Student: The target is Chlamydomonas Mediator of RNA polymerase II transcription subunit 31, possibly one domain of it: MTPDVMDIDSNQRRRCGEMETGCSNHQRAVIELEFVQCLANPHYLNWLAQNRYFEDQAFCNYLAYLQYWRQPEYSKFIQYPHCLFFLELVQSSEFRKAVANNLVSDFIHTQQYNFWKNYAVNRANEAV

The starting binder is a nanobody: EVQLVESGGGLVQAGGSLRLSCVASGINVEDYIMAWYRQPPGNERDWVATIFGSLTFYADSVKGRFTVSRDNAKNTLYLQMNSLEPEDTATYYCWDFKNDIWGQGTLVTVSS

Predicted complex (target, then binder):
């Protein structure tokens, strides 16, 4: 089974009203935003790699399509900025292979812990 | 406090080479995920290369031409750019993943 939008859409957007498969552009964008932000989780990236999702060309094409969230009019809605960094990195086949190694995902997680600890403080300082 | 200072930019002819430096203070470059980005004139900032541990990753547009490396004794990140093309013209930034800190950038201009 491909890990594309269909599984996310079927589980989360069945309350669409008129058509089960027809989501509004707003509903589609909400689903995409939730998924893109999951890419900030290195254990999720590790799981995708170990379960061979990166070997599915349709999934990789979907990841390439999602790069539009990097544009300023879309990136302003991102709450977990690492997701955009990893969205770029997963376009590299070398990174997709590397992140299957638990040591790589654990290393990223350790670096992220310090980032998240500092992120709230940095944002509060910027709000002044 | 963490600071990143890029240098080494300038004007170079197509086919030429440049080596950019990013000198860090307040962090130890050996232990961190670091990256190079570039911003072409009038465009968004684009990922170029990432280094973490012994691993390096490159955008397809620069793979085979650019090499990211670091000198732990000088606490410095490098970007070796070979076979430069006019499309490589941009302001180049280094980025510290852990602290979300950017340098001020160094301009690279590649003339045809």
């Amino acid at each position: 089974m491909t890990p594309d939008v269909m599984d996310i859409d079927s589980n989360q957007r069945r309350r669409c009203g008129e058509m089960e498969t027809g989501c509004s552009n707003h509903q589609r964008a909400v689903i995409e935003l939730e998924f893109v932000q999951c890419l900030a989780n290195p254990h999720y990236l590790n799981w995708l790699a170990q379960n061979r999702y990166f070997e599915d060309q349709a999934f990789c094409n979907y990841l390439a399509y999602l790069q539009y969230w990097r544009q300023p009019e879309y990136s302003k809605f991102i709450q977990y900025p690492h997701c955009l960094f990893f969205l770029e990195l997963v376009q590299s086949s070398e990174f997709r292979k590397a992140v299957a190694n638990n040591l790589v995902s654990d290393f990223i997680h350790t670096q992220q812990y310090n980032f998240w600890k500092n992120y709230a403080v940095n944002r509060a300082n910027e709000a002044v | 406090e963490v600071q990143l200072v890029e240098s080494g930019g300038g004007l170079v002819q197509a086919g030429g080479s440049l080596r950019l430096s990013c000198v860090a203070s307040g962090i130890n470059v050996e232990d961190y995920i670091m990256a190079w980005y570039r911003q072409p004139p009038g465009n968004e900032r684009d990922w170029v290369a990432t280094i973490f541990g012994s691993l390096t990753f490159y955008a397809d547009s620069v793979k085979g031409r650019f090499t990211v490396s670091r000198d732990n004794a000088k606490n410095t990140l490098y970007l070796q750019m070979n076979s430069l093309e006019p499309e490589d013209t941009a302001t180049y930034y280094c980025w510290d993943f852990k602290n979300d800190i950017w340098g001020q950038g160094t301009l690279v201009t590649v003339s045809s």

Where do they meet?

Tutor: On a mostly helical surface. Numbering runs sequentially along each chain, without an antibody scheme. The binder's I33 in CDR1, F52 and F57 in CDR2, and W95 and F97 in CDR3 cover a hydrophobic patch including target F85, F86, F95, F107 and I108. The binder's framework residues D46 and K63 form salt bridges with target R70 and E94, respectively. All structures and binding effects here are computed, not measured.

Student: Would the binder replacements A35W, F57L and W95I change binding relative to the starting parent sequence?

Tutor: Yes, predicted binding is far weaker. In the parent, CDR1's A35 has no steady contact, F57 rests against target E94, F95 and A98, and W95 meets target F85. The candidate cannot be placed reliably, so contacts cannot show which replacement hurts.

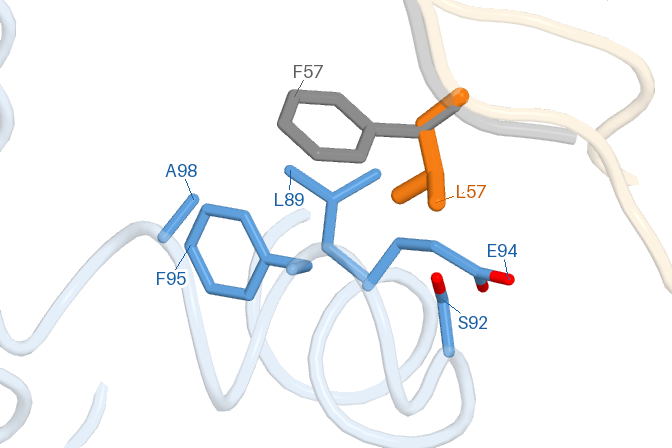
F57L laid onto the parent's pose near target E94, F95 and A98, with the old side chain gray, the new one orange and target residues blue. Only one of the repeated predictions is pictured each time, with dashes for its possible hydrogen bonds; only those that persist from model to model count as bonds in the text.

Student: Could Y32F and I33M in CDR1 cost the binder some grip?

Tutor: Yes, the modelled grip loosens greatly. Y32 only grazes target Q111, whereas I33 sits against target F107, I108 and Q111. The candidate has no dependable pose. Isoleucine's branched shape may matter, but its loss is not isolated.

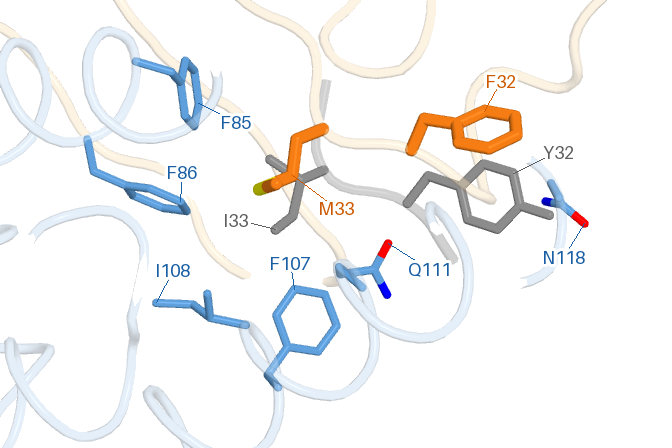
I33M and Y32F near target F107, I108 and Q111.

Student: Does the candidate with V29I, T50V and D100I retain less affinity than the parent sequence?

Tutor: No, it is predicted to hold more, and becomes the parent sequence. CDR1's position 29 still has no steady contact. In CDR2, V50 packs against target F85 and L89, which threonine only brushes. In CDR3, position 100 moves from target F115 to P81 and H82. Target H82 also gains packing from binder W95 and a backbone hydrogen bond from binder F97. Nonpolar side chains plausibly suit these surfaces, although binder E44 leaves target P72 and binder D46 nears the like-charged target E88.

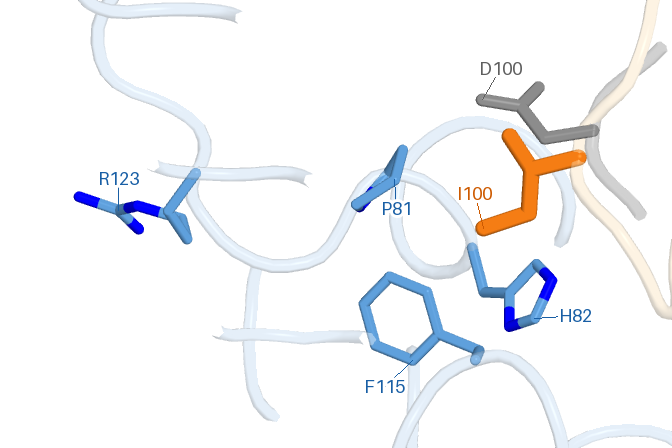
D100I near target P81, H82 and F115.

Student: True or false: the candidate with D31N and G53D binds less tightly than the parent sequence.

Tutor: False; it is predicted to bind more tightly, and both replacements carry forward. In CDR1, D31 only skims target F107 and Q111 in the parent, while N31 makes a backbone hydrogen bond to that glutamine. In CDR2, D53 lays a side chain against target F107, which glycine hardly reaches. Either change could contribute.

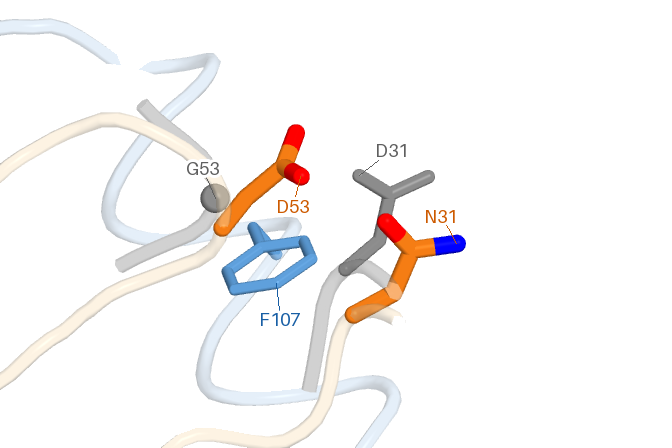
D31N and G53D near target F107.

Student: Does F52M reduce binding?

Tutor: No, it increases predicted binding and joins the parent sequence. F52 contacts target L89, F95, F107 and I108. M52 keeps target F95 and I108, gives up the others and reaches target F85. This lone replacement earns the credit, perhaps because flexible methionine fits the hydrophobic patch better than a rigid ring.

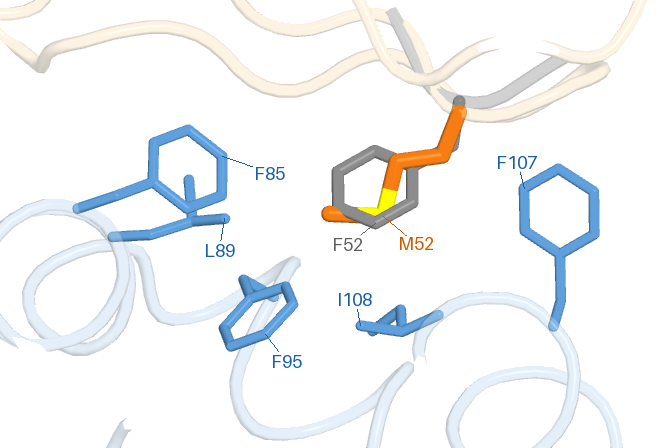
F52M among target F85, L89, F95, F107 and I108.

Student: Would I33S, V50R and F97S leave the nanobody binding any differently?

Tutor: Yes, far more weakly in the prediction, so the parent stays. I33 and V50 cover hydrophobic target residues, and F97 nestles among target H82, F85, F86, I108, Q111 and Q112. No reliable pose emerges. Serines would probably leave gaps, while arginine would bring bulk and charge to a nonpolar spot.

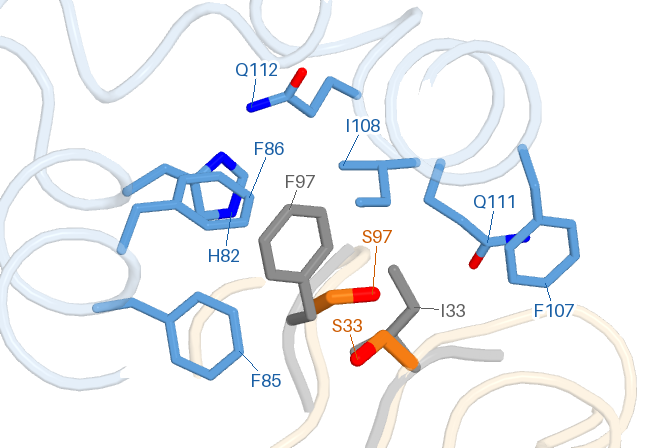
F97S and I33S laid onto the parent's pose near target H82, F85, F107 and Q111.

Student: Could F97Q and I100T in CDR3 cost some grip?

Tutor: Yes, the predicted grip loosens sharply. Q97 keeps the backbone hydrogen bond to target H82 and still meets target H82 and F85, but loses F86, I108, Q111 and Q112. T100 loses target P81 and only grazes H82, which binder W95 also leaves. New contacts elsewhere, including binder Y37 with target E88, apparently cannot replace that packing.

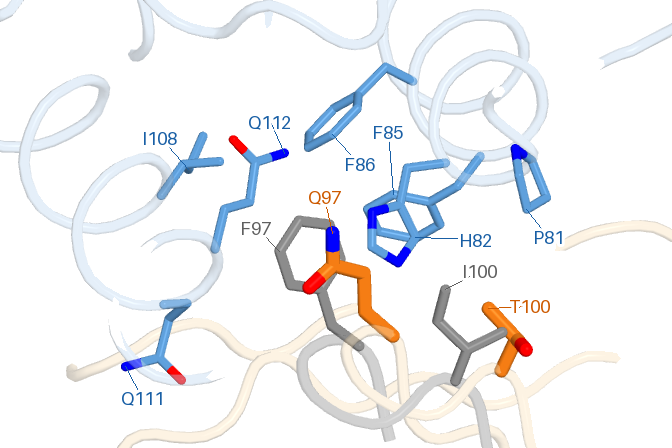
F97Q and I100T near target P81, H82, F85 and F86.

Student: Does the candidate with Y32N and V50L retain less affinity?

Tutor: Yes, far less, as computed. Position 32 still brushes target Q111, and L50 meets target F85 and L89 as valine does. However, binder M52 trades target F85 and F95 for F107. The larger leucine may crowd its neighbour, though neither replacement appears alone.

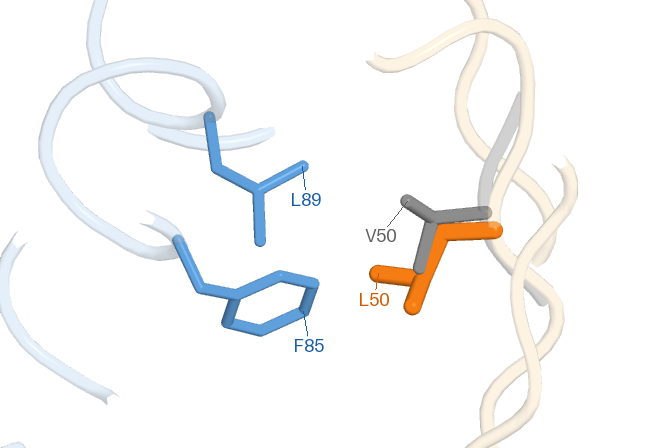
V50L beside target F85 and L89.

Student: True or false: with D53E and L55F in CDR2, the nanobody binds less tightly.

Tutor: True, predicted binding is much weaker. E53 keeps aspartate's contact with target F107. L55 lightly touches target A98 and V104, while F55 presses against that valine, and binder M52 adds target F107. These contacts do not explain the drop.

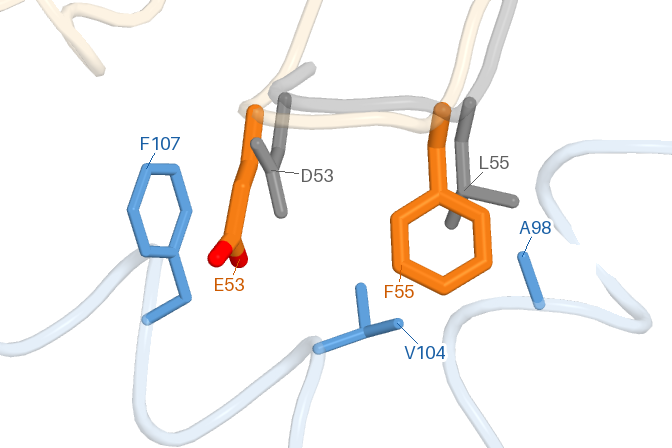
L55F and D53E near target A98, V104 and F107.

Student: Do N31K, I33T and V50A reduce binding?

Tutor: Yes, they reduce predicted binding. K31 loses the backbone hydrogen bond to target Q111. T33 keeps its own, adds another hydrogen bond there and meets target F85, but gives up packing against target F107, I108 and Q111. A50 keeps target F85 but loses L89. The added polar bond seems insufficient to offset these losses.

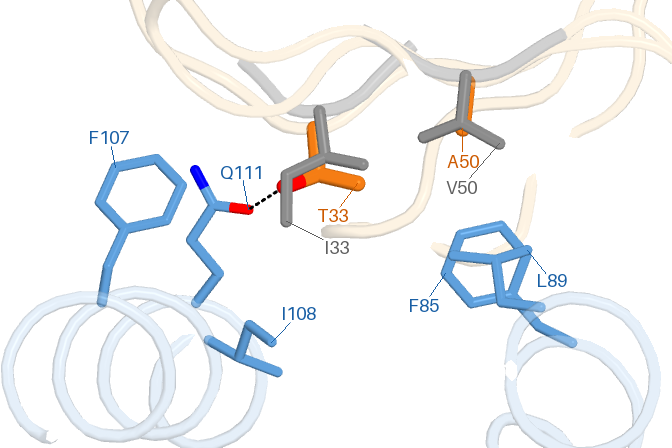
I33T and V50A near target F85, L89, F107 and Q111.

Student: Would L55Y and F57W make any difference to binding?

Tutor: Yes, it is expected to be far weaker. Y55 settles against target V104, and W57 keeps phenylalanine's partners, target E94, F95 and A98. But binder M52 shifts from target F85 and F95 to V104 and F107, and binder W95 loses target H82. The bigger rings may disturb how the binder sits.

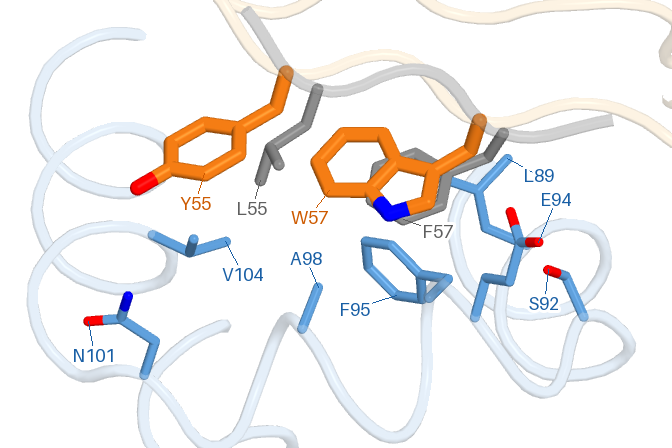
F57W and L55Y near target E94, F95, A98 and V104.

Student: Could S54D cost the binder some grip?

Tutor: No, the modelled grip stays about as before, and the parent sequence is kept. Neither serine nor aspartate at this CDR2 position steadily contacts the target, which probably explains why the charge is tolerated.

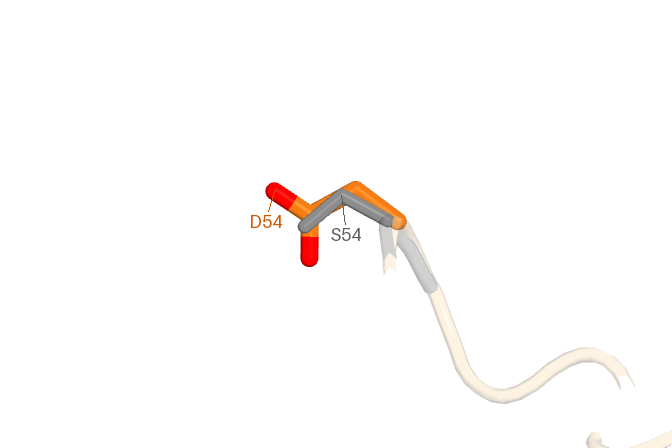
S54D, with no target residue close enough to draw.

Student: Does the candidate with V50Y and D53N retain less affinity?

Tutor: Yes, its predicted affinity is much lower. N53 still meets target F107, while Y50 keeps target L89 but loses F85. That phenylalanine also loses binder M52 and F97, meeting binder Y37 and W102 instead. Tyrosine may be too large for valine's space, rearranging the surrounding packing.

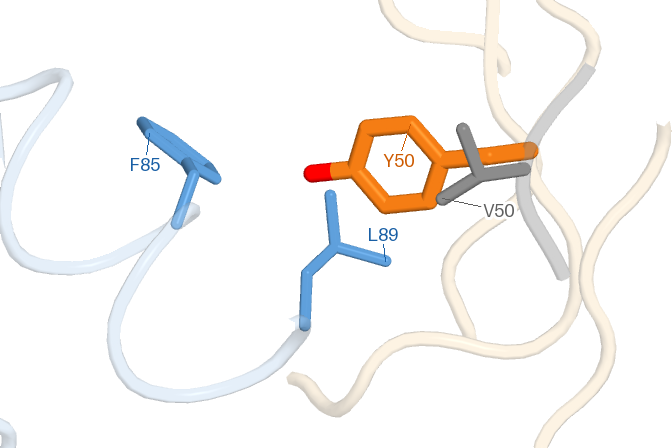
V50Y beside target F85 and L89.

Student: True or false: the candidate with N31D, Y32N and D53G binds less tightly.

Tutor: False; predicted binding is roughly equal, and the parent stays. D31 keeps the backbone hydrogen bond to target Q111, position 32 still skims that residue, and G53 largely lets go of target F107. Binder M52, W95 and F97 also lose some packing. Contacts do not explain why undoing an earlier gain costs nothing alongside Y32N, but N31 and D53 seem dispensable in this setting.

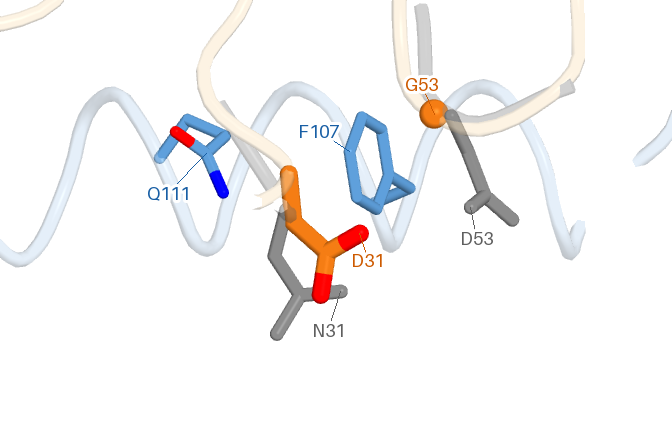
N31D and D53G near target F107 and Q111.

Student: Do D53N, L55V and I100P reduce binding?

Tutor: Yes, computed binding falls steeply. N53 keeps target F107, V55 has no steady contact, and P100 leaves target P81 and H82 for F115. Binder M52, W95 and F97 lose target F85, H82 and I108, respectively. Proline's constrained backbone could reshape CDR3, though the other replacements may contribute.

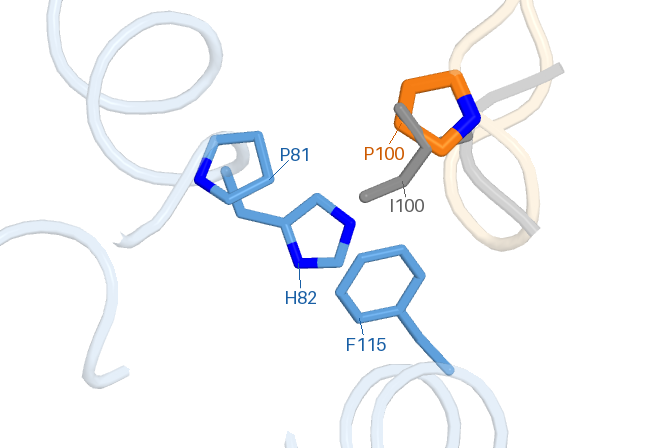
I100P near target P81, H82 and F115.

Student: Would I33Q, L55W and F97W leave binding any different?

Tutor: Yes, it is predicted to be far weaker. Glutamine puts a polar group where I33 meets target F107 and I108, and tryptophans enlarge both the peripheral L55 and the closely surrounded F97. Polarity and crowding are plausible causes, but there is no trustworthy pose to check.

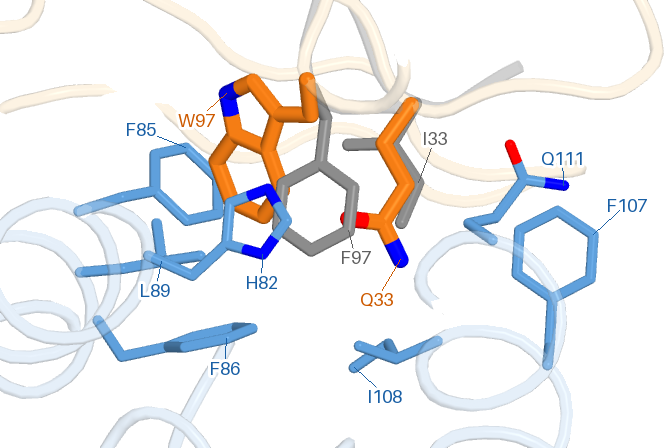
F97W and I33Q laid onto the parent's pose near target H82, F85, F107 and I108.

Student: Could I33S and F57G cost some grip?

Tutor: Yes, the expected grip loosens greatly. Serine removes the hydrophobic bulk facing target F107 and I108, and glycine removes the ring against target E94, F95 and A98. The candidate's placement is uncertain, so lost packing remains an inference.

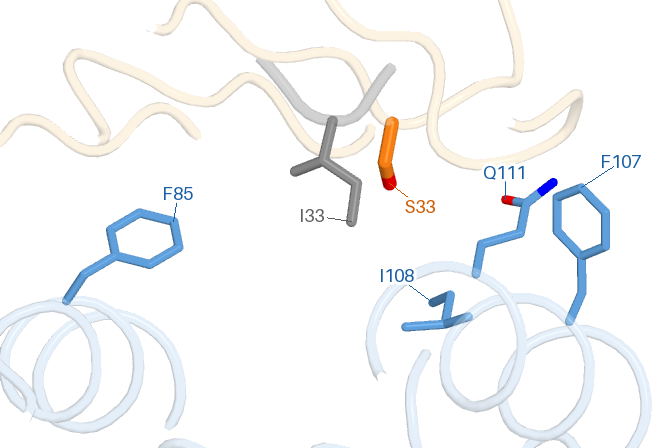
I33S near target F85, F107, I108 and Q111.

Student: Does the candidate with L55I and F57M retain less affinity?

Tutor: Yes, far less is predicted. I55 only grazes target V104, and M57 keeps target E94 and F95 but loses A98. Binder M52 leaves target F85, while binder Y58 gains a backbone hydrogen bond to target E94. Both replacements are hydrophobic, so shape may matter as well.

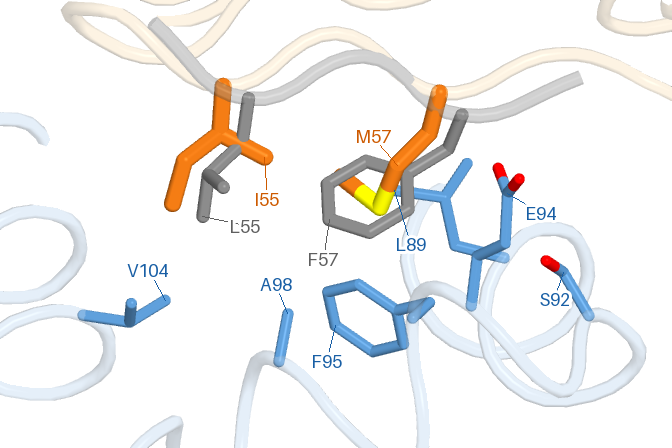
F57M and L55I near target E94, F95, A98 and V104.

Student: Which design comes out best overall?

Tutor: The one carrying V29I, D31N, T50V, F52M, G53D and D100I. Its predicted binding is far better than the start's, and its interface is modelled with confidence. Its sequence is: EVQLVESGGGLVQAGGSLRLSCVASGINIENYIMAWYRQPPGNERDWVAVIMDSLTFYADSVKGRFTVSRDNAKNTLYLQMNSLEPEDTATYYCWDFKNIIWGQGTLVTVSS

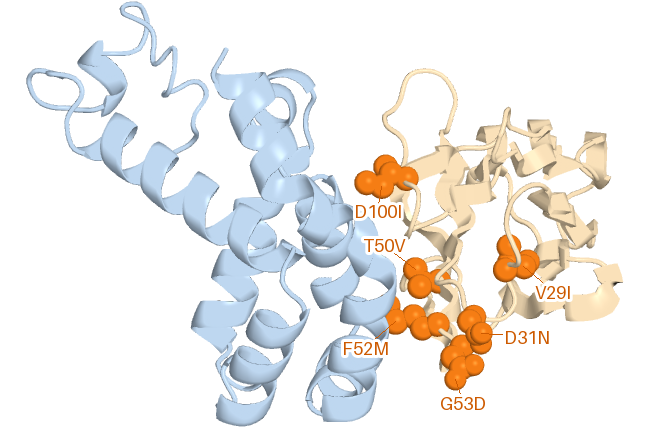
The whole final complex, with the target pale blue, the binder pale orange and side chains that differ from the start as orange spheres.

Student: What does this target want from a binder?

Tutor: The predictions favor closely fitted hydrophobic side chains. On the binder, that means branched I33 against target F107 and I108, compact V50 against target F85 and L89, flexible M52 among target F85, F95 and I108, and aromatic F57 beside target F95 and A98. In CDR3, they favor aromatic W95 and F97 around target H82 and F85, with nonpolar I100 on target P81 and H82.

Around that core, the favored design keeps backbone hydrogen bonds to target H82 and Q111, salt bridges to target R70 and E94, and binder W47 against target E88, L89 and S92. Binder positions 31, 32, 53 and 54 appear to allow some variation.

The predictions disfavor candidates with polar residues at binder 33 or 97, a larger or smaller side chain at 50, threonine or proline at 100, or any of the replacements tried at 55 and 57. These warnings come from combined replacements, so each position's share is uncertain. Together they favor preserving the core's fit over adding bulk or contacts at its edge.